Substitutions in a minibinder against Trichinella myoglobin

Target, Trichinella myoglobin: MKWIFVFITVALGLAYASDTSSCDLIKEQWAKIEINNENGGELYKWFFTEKPEFATYFQLDNVNPAEIAKTERFQALGKAFLERVKKLVNVCDDEKKLKSEVTILKNEHDPRNVGLDQLKQVRPILVKFLQSKTGLTDQQTSAWDEMLKKFEAAYKSL

Starting binder, 64 residues: SAEEIRELGSVFYFMVRPSEEFADEPIPGLDEFDEVMADPSLTDEELVARAKAALKAFRDSAFQ

In silico complex, binder last:
């Protein structure tokens, strides 16, 4: 009986608090990352590292991604993306606010036929960035996967 | 290929939002790339040619 109660309590706690617990872990990790031009550039270092086939269209296929990270243009673009992620992290425990942010993103991307399939391609870039800045535990990986599921659910509801 | 450029555009725009941060100063090539990605009337050949030219202009500005 005692072990059954402990197991049931842990399982119910995990199910009930999964979004909140995952969100708290993401917020704690994200707080360690400064949003600045240097880190913005490093995001695009990982973009071209994970998607080297895209470099040809920029005529950057002979340029080291680390050198791309030093350019002002890519630093500015990467910083803007990190600020977008910060907005989502800030509201990840508030379903109404999260849906509002997802609505803004959907309205920006729908005219360009950008949707959820692109999230799968962005994920490995973000994972590499997080690993390089803070490390990434299995628990943190699961927390980001739950965040992505919440994002997908909100996106699909629209 | 046109499909690969559409994939690039999708990933690139998912990571870059058209926001007020870029409204104060035009970024060479980026507005043209956005127009190309948003124009449903382009043939695959037109899309590829214009997208590559726009991304080259952006790259050139980044390394000047």
């Amino acid at each position: 009986m005692k072990w059954i109660f402990v197991f049931i309590t842990v399982a119910l706690g995990l199910a009930y608090a999964s979004d909140t617990s995952s969100c708290d872990l993401i917020k704690e990790q994200w707080a360690k990352i400064e949003i600045n031009n240097e880190n913005g550039g490093e995001l695009y270092k990982w973009f071209f590292t994970e998607k080297p086939e895209f470099a040809t269209y920029f005529q950057l296929d002979n340029v080291n991604p680390a050198e791309i990270a030093k350019t002002e243009r890519f630093q500015a673009l990467g910083k803007a993306f990190l600020e977008r992620v910060k907005k989502l992290v800030n509201v990840c425990d508030d379903e109404k606010k999260l849906k509002s942010e997802v609505t803004i993103l959907k309205n920006e991307h729908d005219p360009r036929n950008v949707g959820l399939d692109q999230l799968k391609q962005v994920r490995p870039i973000l994972v590499k960035f997080l690993q390089s800045k803070t490390g990434l535990t299995d628990q943190q990986t699961s927390a980001w996967d739950e965040m992505l599921k919440k994002f997908e659910a909100a996106y699909k509801s629209l | 290929s046109a499909e690969e450029i559409r994939e690039l555009g999708s990933v690139f725009y998912f990571m870059v939002r058209p926001s007020e941060e870029f409204a104060d100063e035009p970024i060479p090539g980026l507005d043209e790339f956005d127009e190309v990605m948003a124009d449903p009337s382009l043939t695959d050949e037109e899309l590829v040619a214009r997208a590559k030219a726009a991304l080259k202009a952006f790259r050139d500005s980044a390394f000047q």

The site is largely helical. Binder helix 1 lies against a hydrophobic target surface that includes Tyr44, Phe47, Phe54, Phe81 and Val122. Helix 3 meets target Tyr57, Phe58, Arg73 and Phe74, and helix 2 reaches target Arg112. All structures and binding outcomes here are computed, and none is measured. Each round alters the template, meaning the best binder so far, which is initially the starting sequence.

Round 1. The complex between the target and the A62H variant is predicted to be about as tight as the template's. In helix 3, Ala62 rests on target Arg73 and Phe74. Histidine adds a hydrogen bond to Arg73 but leaves Phe74, apparently an even trade. The template is unchanged.

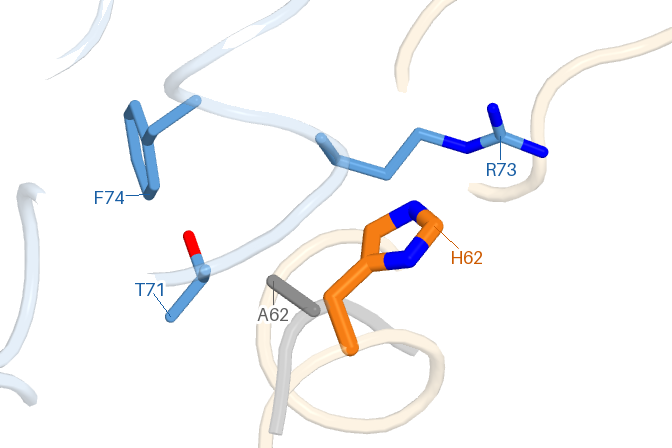
A62H beside target Thr71, Arg73 and Phe74, with the old side chain gray, the new one orange and target residues blue. The close-ups each come from a single predicted structure, whose polar contacts are dashed; the text counts only contacts that most of the models share.

Round 2. Should the binder carry K52S, its predicted affinity holds roughly steady. Lys52 in helix 3 lies against target Tyr57, which the shorter serine only grazes, so this contact seems dispensable. Lysine stays.

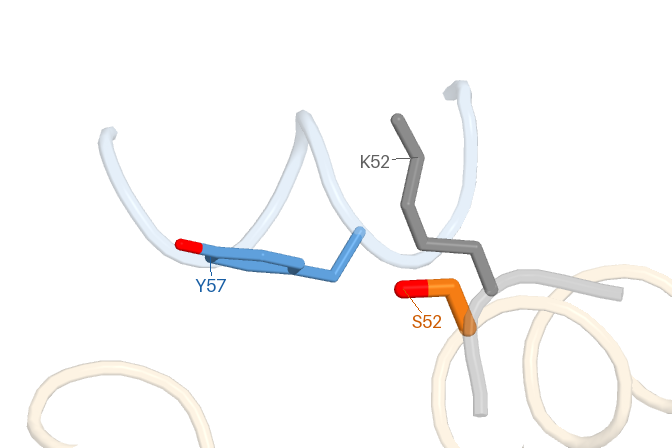
K52S with target Tyr57.

Round 3. If the binder is edited by A38V, it is expected to bind about as strongly. Valine in helix 2 settles against target Arg112, which alanine scarcely reaches, while binder Glu7 loses its hydrogen bond to target Gln121. Alanine is retained.

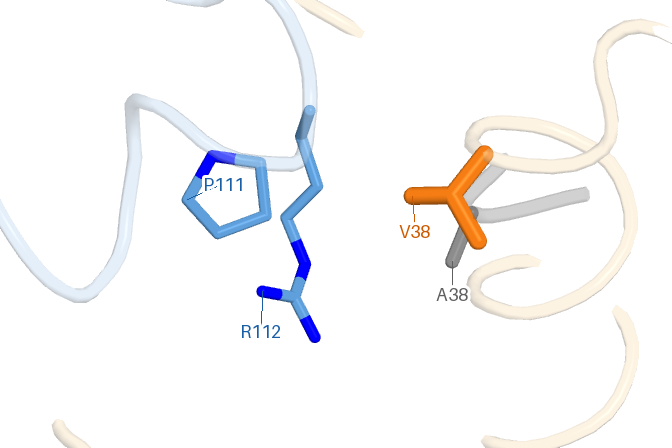
A38V with target Pro111 and Arg112.

Round 4. The I5E variant is predicted to form a far tighter complex than the template. Isoleucine and glutamate at this helix 1 position both lie against target Tyr57. Binder Met37 and Ala38 gain contact with target Arg112, but Ser1 and Glu4 lose their hydrogen bonds to target Tyr57. These contacts do not explain so large a gain. The variant becomes the template.

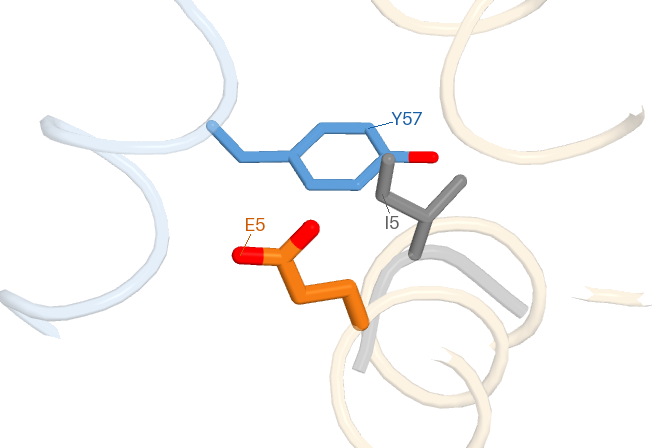
I5E with target Tyr57.

Round 5. Should the binder carry V11I, its predicted affinity falls. Val11 in helix 1 fits against target Phe54 and Gln121. Isoleucine keeps Phe54 but exchanges Gln121 for Tyr57, and the pose shifts, pulling binder Tyr13 from target His109 and Val114. The extra methylene may be more than this spot accommodates. Valine stays.

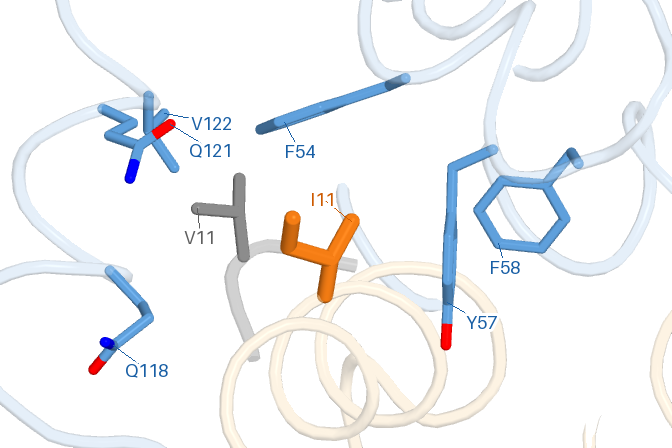
V11I among target Phe54, Tyr57, Gln121 and their neighbors.

Round 6. Edited by A38R, the binder is expected to bind less strongly. Ala38 in helix 2 now touches target Arg112. Arginine keeps that contact but brings two positive charges together, and repulsion is a likely reason why it fares worse than the neutral valine did. It is not adopted.

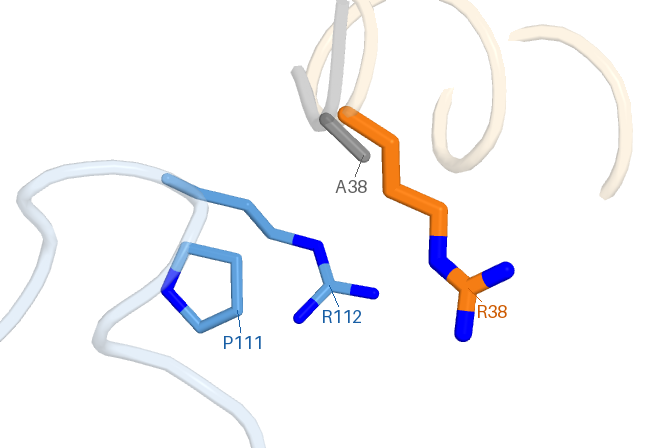
A38R with target Pro111 and Arg112.

Round 7. The complex with the L55G variant is predicted to be looser than the template's. Leu55 in helix 3 covers target Tyr57 and Phe58, whereas glycine merely brushes the latter. Lost hydrophobic contact and glycine's poor helix propensity could both contribute. Leucine stays.

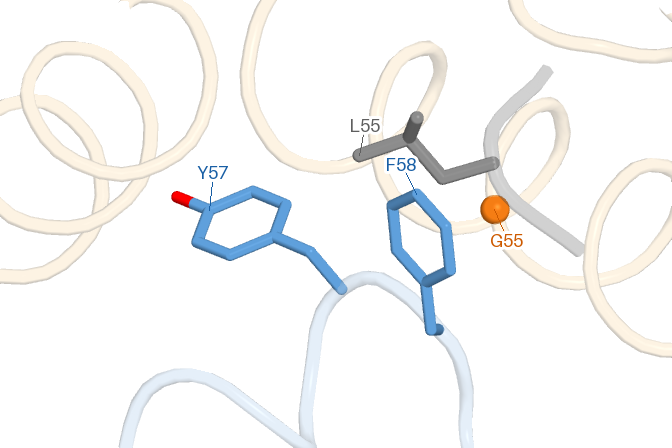
L55G with target Tyr57 and Phe58.

Round 8. Should the binder carry M15K, its predicted affinity falls steeply. Met15 in helix 1 sits among target Leu43, Tyr44, Phe47, Phe81 and Val122. The variant cannot be placed on the target with confidence, plausibly because burying a charge in this nonpolar pocket is costly. Methionine is retained.

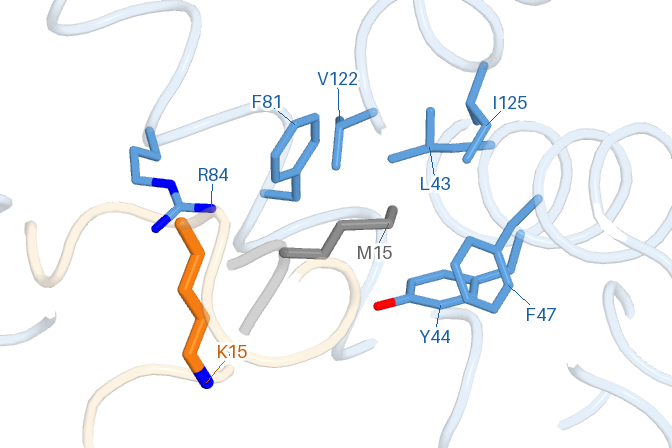
M15K, laid onto the template's pose, among target Leu43, Tyr44, Phe47, Phe81 and Val122.

Round 9. If the binder is edited by E7M+A38L, it is expected to bind much less strongly. Glu7 in helix 1 hydrogen-bonds to target Gln118 and Gln121, while methionine only rests against Asp117 and Gln118. In helix 2, Leu38 adds target Pro111 to alanine's contact with Arg112. Lost hydrogen bonds or added bulk might matter, but the two effects cannot be separated. The pair is dropped.

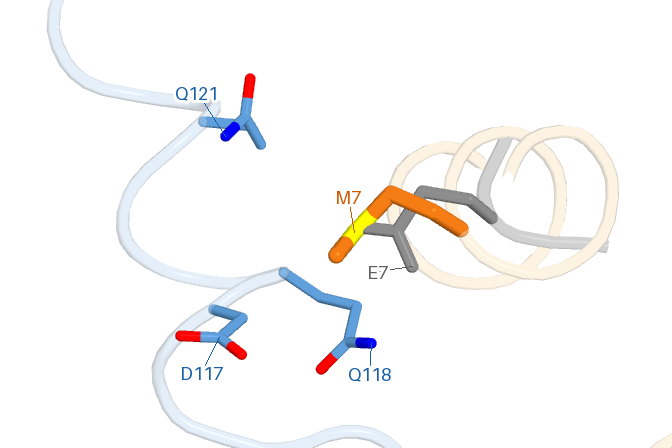
E7M with target Asp117, Gln118 and Gln121.

Round 10. The F58V variant is predicted to form about as tight a complex as the template. Binder Phe58 in helix 3 contacts target Arg73, Phe74 and Leu77, while valine touches only the target's own Phe58. Binder Phe22 and Ile27 gain contacts with target Ala76 and Arg73, perhaps compensating. The template stands.

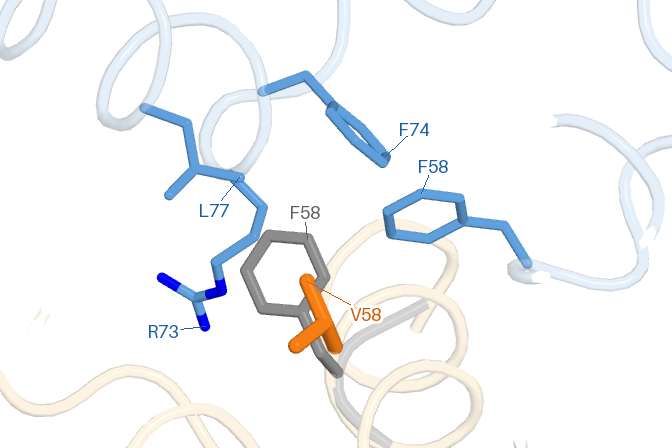
Binder F58V with target Phe58, Arg73, Phe74 and Leu77.

Round 11. Should the binder carry A62F, its predicted affinity declines. Ala62 in helix 3 now touches target Thr71, Arg73 and Phe74, and phenylalanine keeps only the last two. The ring may fit awkwardly, without the hydrogen bond that the tolerated histidine offered. Alanine stays.

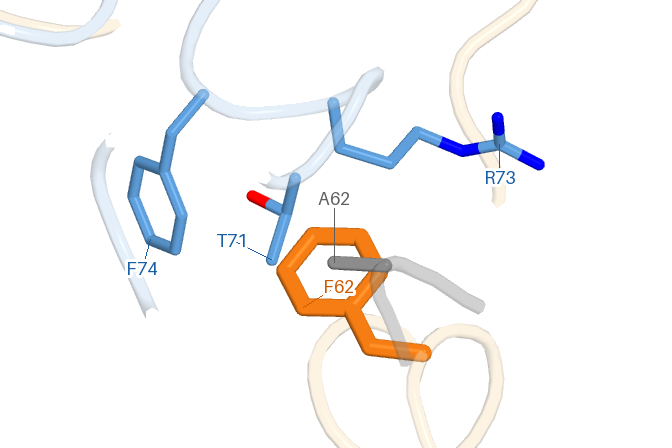
A62F with target Thr71, Arg73 and Phe74.

Round 12. Edited by V16E+A51I, the binder is expected to bind far less strongly. Val16 in helix 1 lies on target Leu77, and Ala51 in helix 3 just reaches target Tyr57. No reliable pose emerges for the variant. A carboxylate against leucine is a plausible cause, but crowding by isoleucine cannot be excluded. Neither is kept.

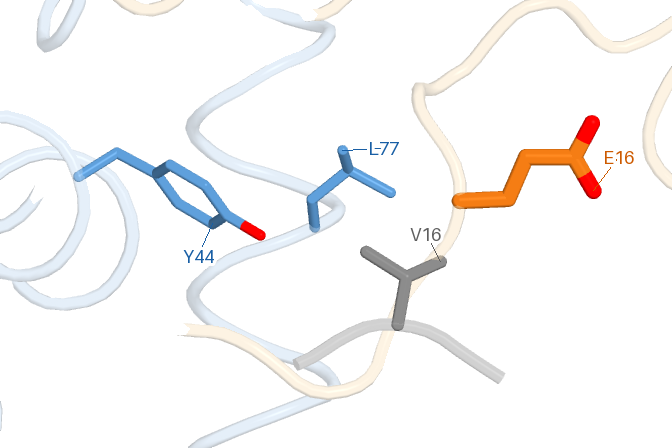
V16E, laid onto the template's pose, with target Tyr44 and Leu77.

Round 13. The complex with the E7M+P18F variant is predicted to be tighter than the template's. Both positions lie in helix 1. Met7 gives up glutamate's hydrogen bonds and rests on target Gln118. Pro18 has no stable contact, whereas Phe18 nestles among target Phe81, Arg84, Val85, Leu88, Leu105 and Phe151 and hydrogen-bonds to Arg84 through its backbone. The pose shifts, and binder Asp34 loses its salt bridge to target Arg112. Filling a mostly hydrophobic pocket is an attractive explanation, although neither substitution is tested alone. Both enter the template.

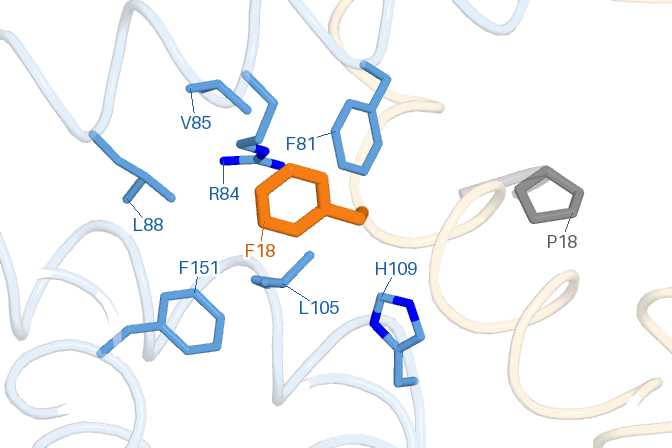
P18F, with the old binder laid onto the new pose, among target Phe81, Arg84, Val85, Leu88, Leu105 and Phe151.

Round 14. Should the binder carry F58W, its predicted affinity drops. Tryptophan in helix 3 meets the same target residues as phenylalanine, namely Arg73, Phe74 and Leu77. However, binder Phe12 loses target Phe74, and binder Phe18 loses target Phe151. Since the smaller valine is tolerated, excess bulk may be displacing helix 1. Phenylalanine stays.

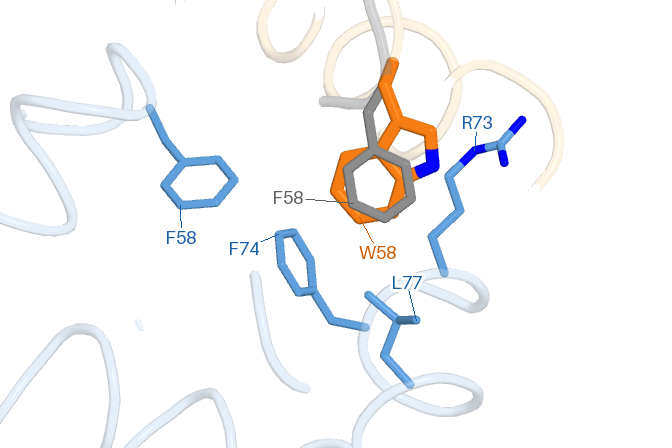
Binder F58W with target Phe58, Arg73, Phe74 and Leu77.

Round 15. If the binder is edited by L55Y, it is expected to bind about as strongly. Like leucine, tyrosine in helix 3 covers target Tyr57 and Phe58. Set beside the glycine result, this suggests that either an aliphatic or an aromatic side chain can supply the needed surface. Leucine is retained.

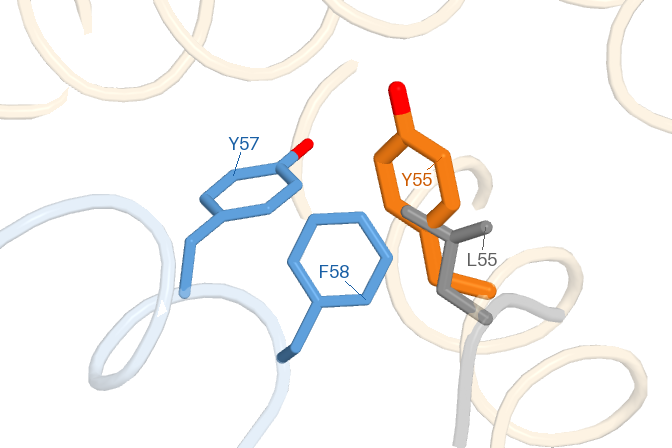
L55Y with target Tyr57 and Phe58.

Round 16. The D34E variant is predicted to form a tighter complex than the template. Neither acid at this helix 2 position holds a lasting contact with the target. Elsewhere, binder Val16 gains target Leu77, and binder Glu20 forms a backbone hydrogen bond with target Ala80. The effect may be indirect, perhaps through glutamate's greater helix propensity, but the local contacts do not explain it. The substitution joins the template.

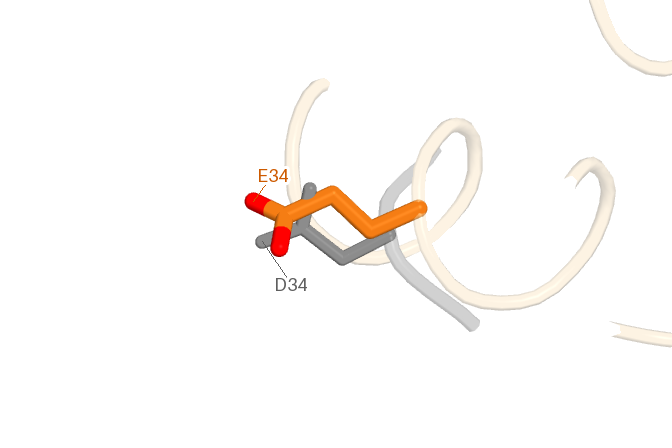
D34E, with no target residue close enough to be drawn.

Round 17. Should the binder carry I27M, its predicted affinity falls. Ile27, in the loop after helix 1, leans on target Arg73, while methionine only skims Arg73 and Leu77. Binder Arg17 also loses its hydrogen bond to the backbone of target Glu108. The branched, less flexible isoleucine may hold the loop better, and it stays.

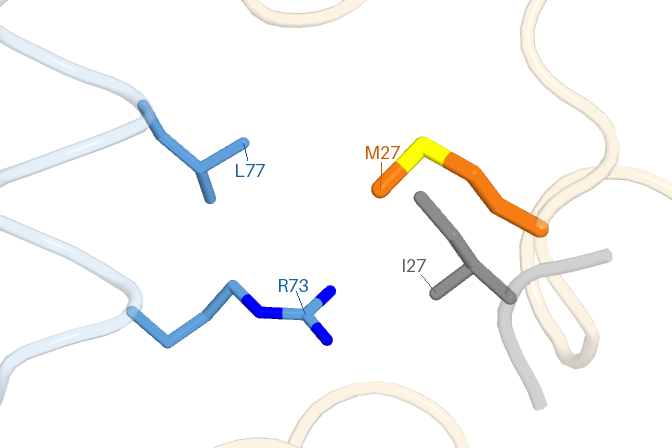
I27M, with the old binder laid onto the new pose, beside target Arg73 and Leu77.

The best design overall carries I5E+E7M+P18F+D34E. Its interface is modelled with confidence, and it is predicted to bind far more tightly than the starting binder.

Final binder: SAEEERMLGSVFYFMVRFSEEFADEPIPGLDEFEEVMADPSLTDEELVARAKAALKAFRDSAFQ

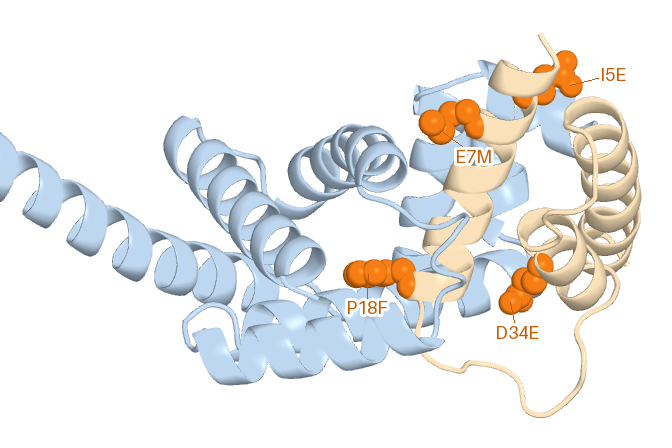
The final complex, with the target pale blue, the binder pale orange and side chains that differ from the start as orange spheres.

Against this target, the predictions favor a hydrophobic face on binder helix 1. Met15 occupies the pocket formed by target Tyr44, Phe47, Phe81 and Val122, with binder Phe12, Phe14 and Val16 alongside. Binder Phe18 fills the pocket near target Leu88, Leu105 and Phe151, although it is tested only together with Met7. Position 11 favors valine over isoleucine, loop position 27 favors isoleucine over methionine, and position 55 suits leucine or tyrosine against target Tyr57 and Phe58. Glutamate is favored at binder positions 5 and 34, for reasons the contacts leave open.

The predictions disfavor lysine at binder position 15, arginine at 38 beside target Arg112, glycine at 55, tryptophan at 58 and phenylalanine at 62. An acid at position 16 is also suspect, though it is never tested alone.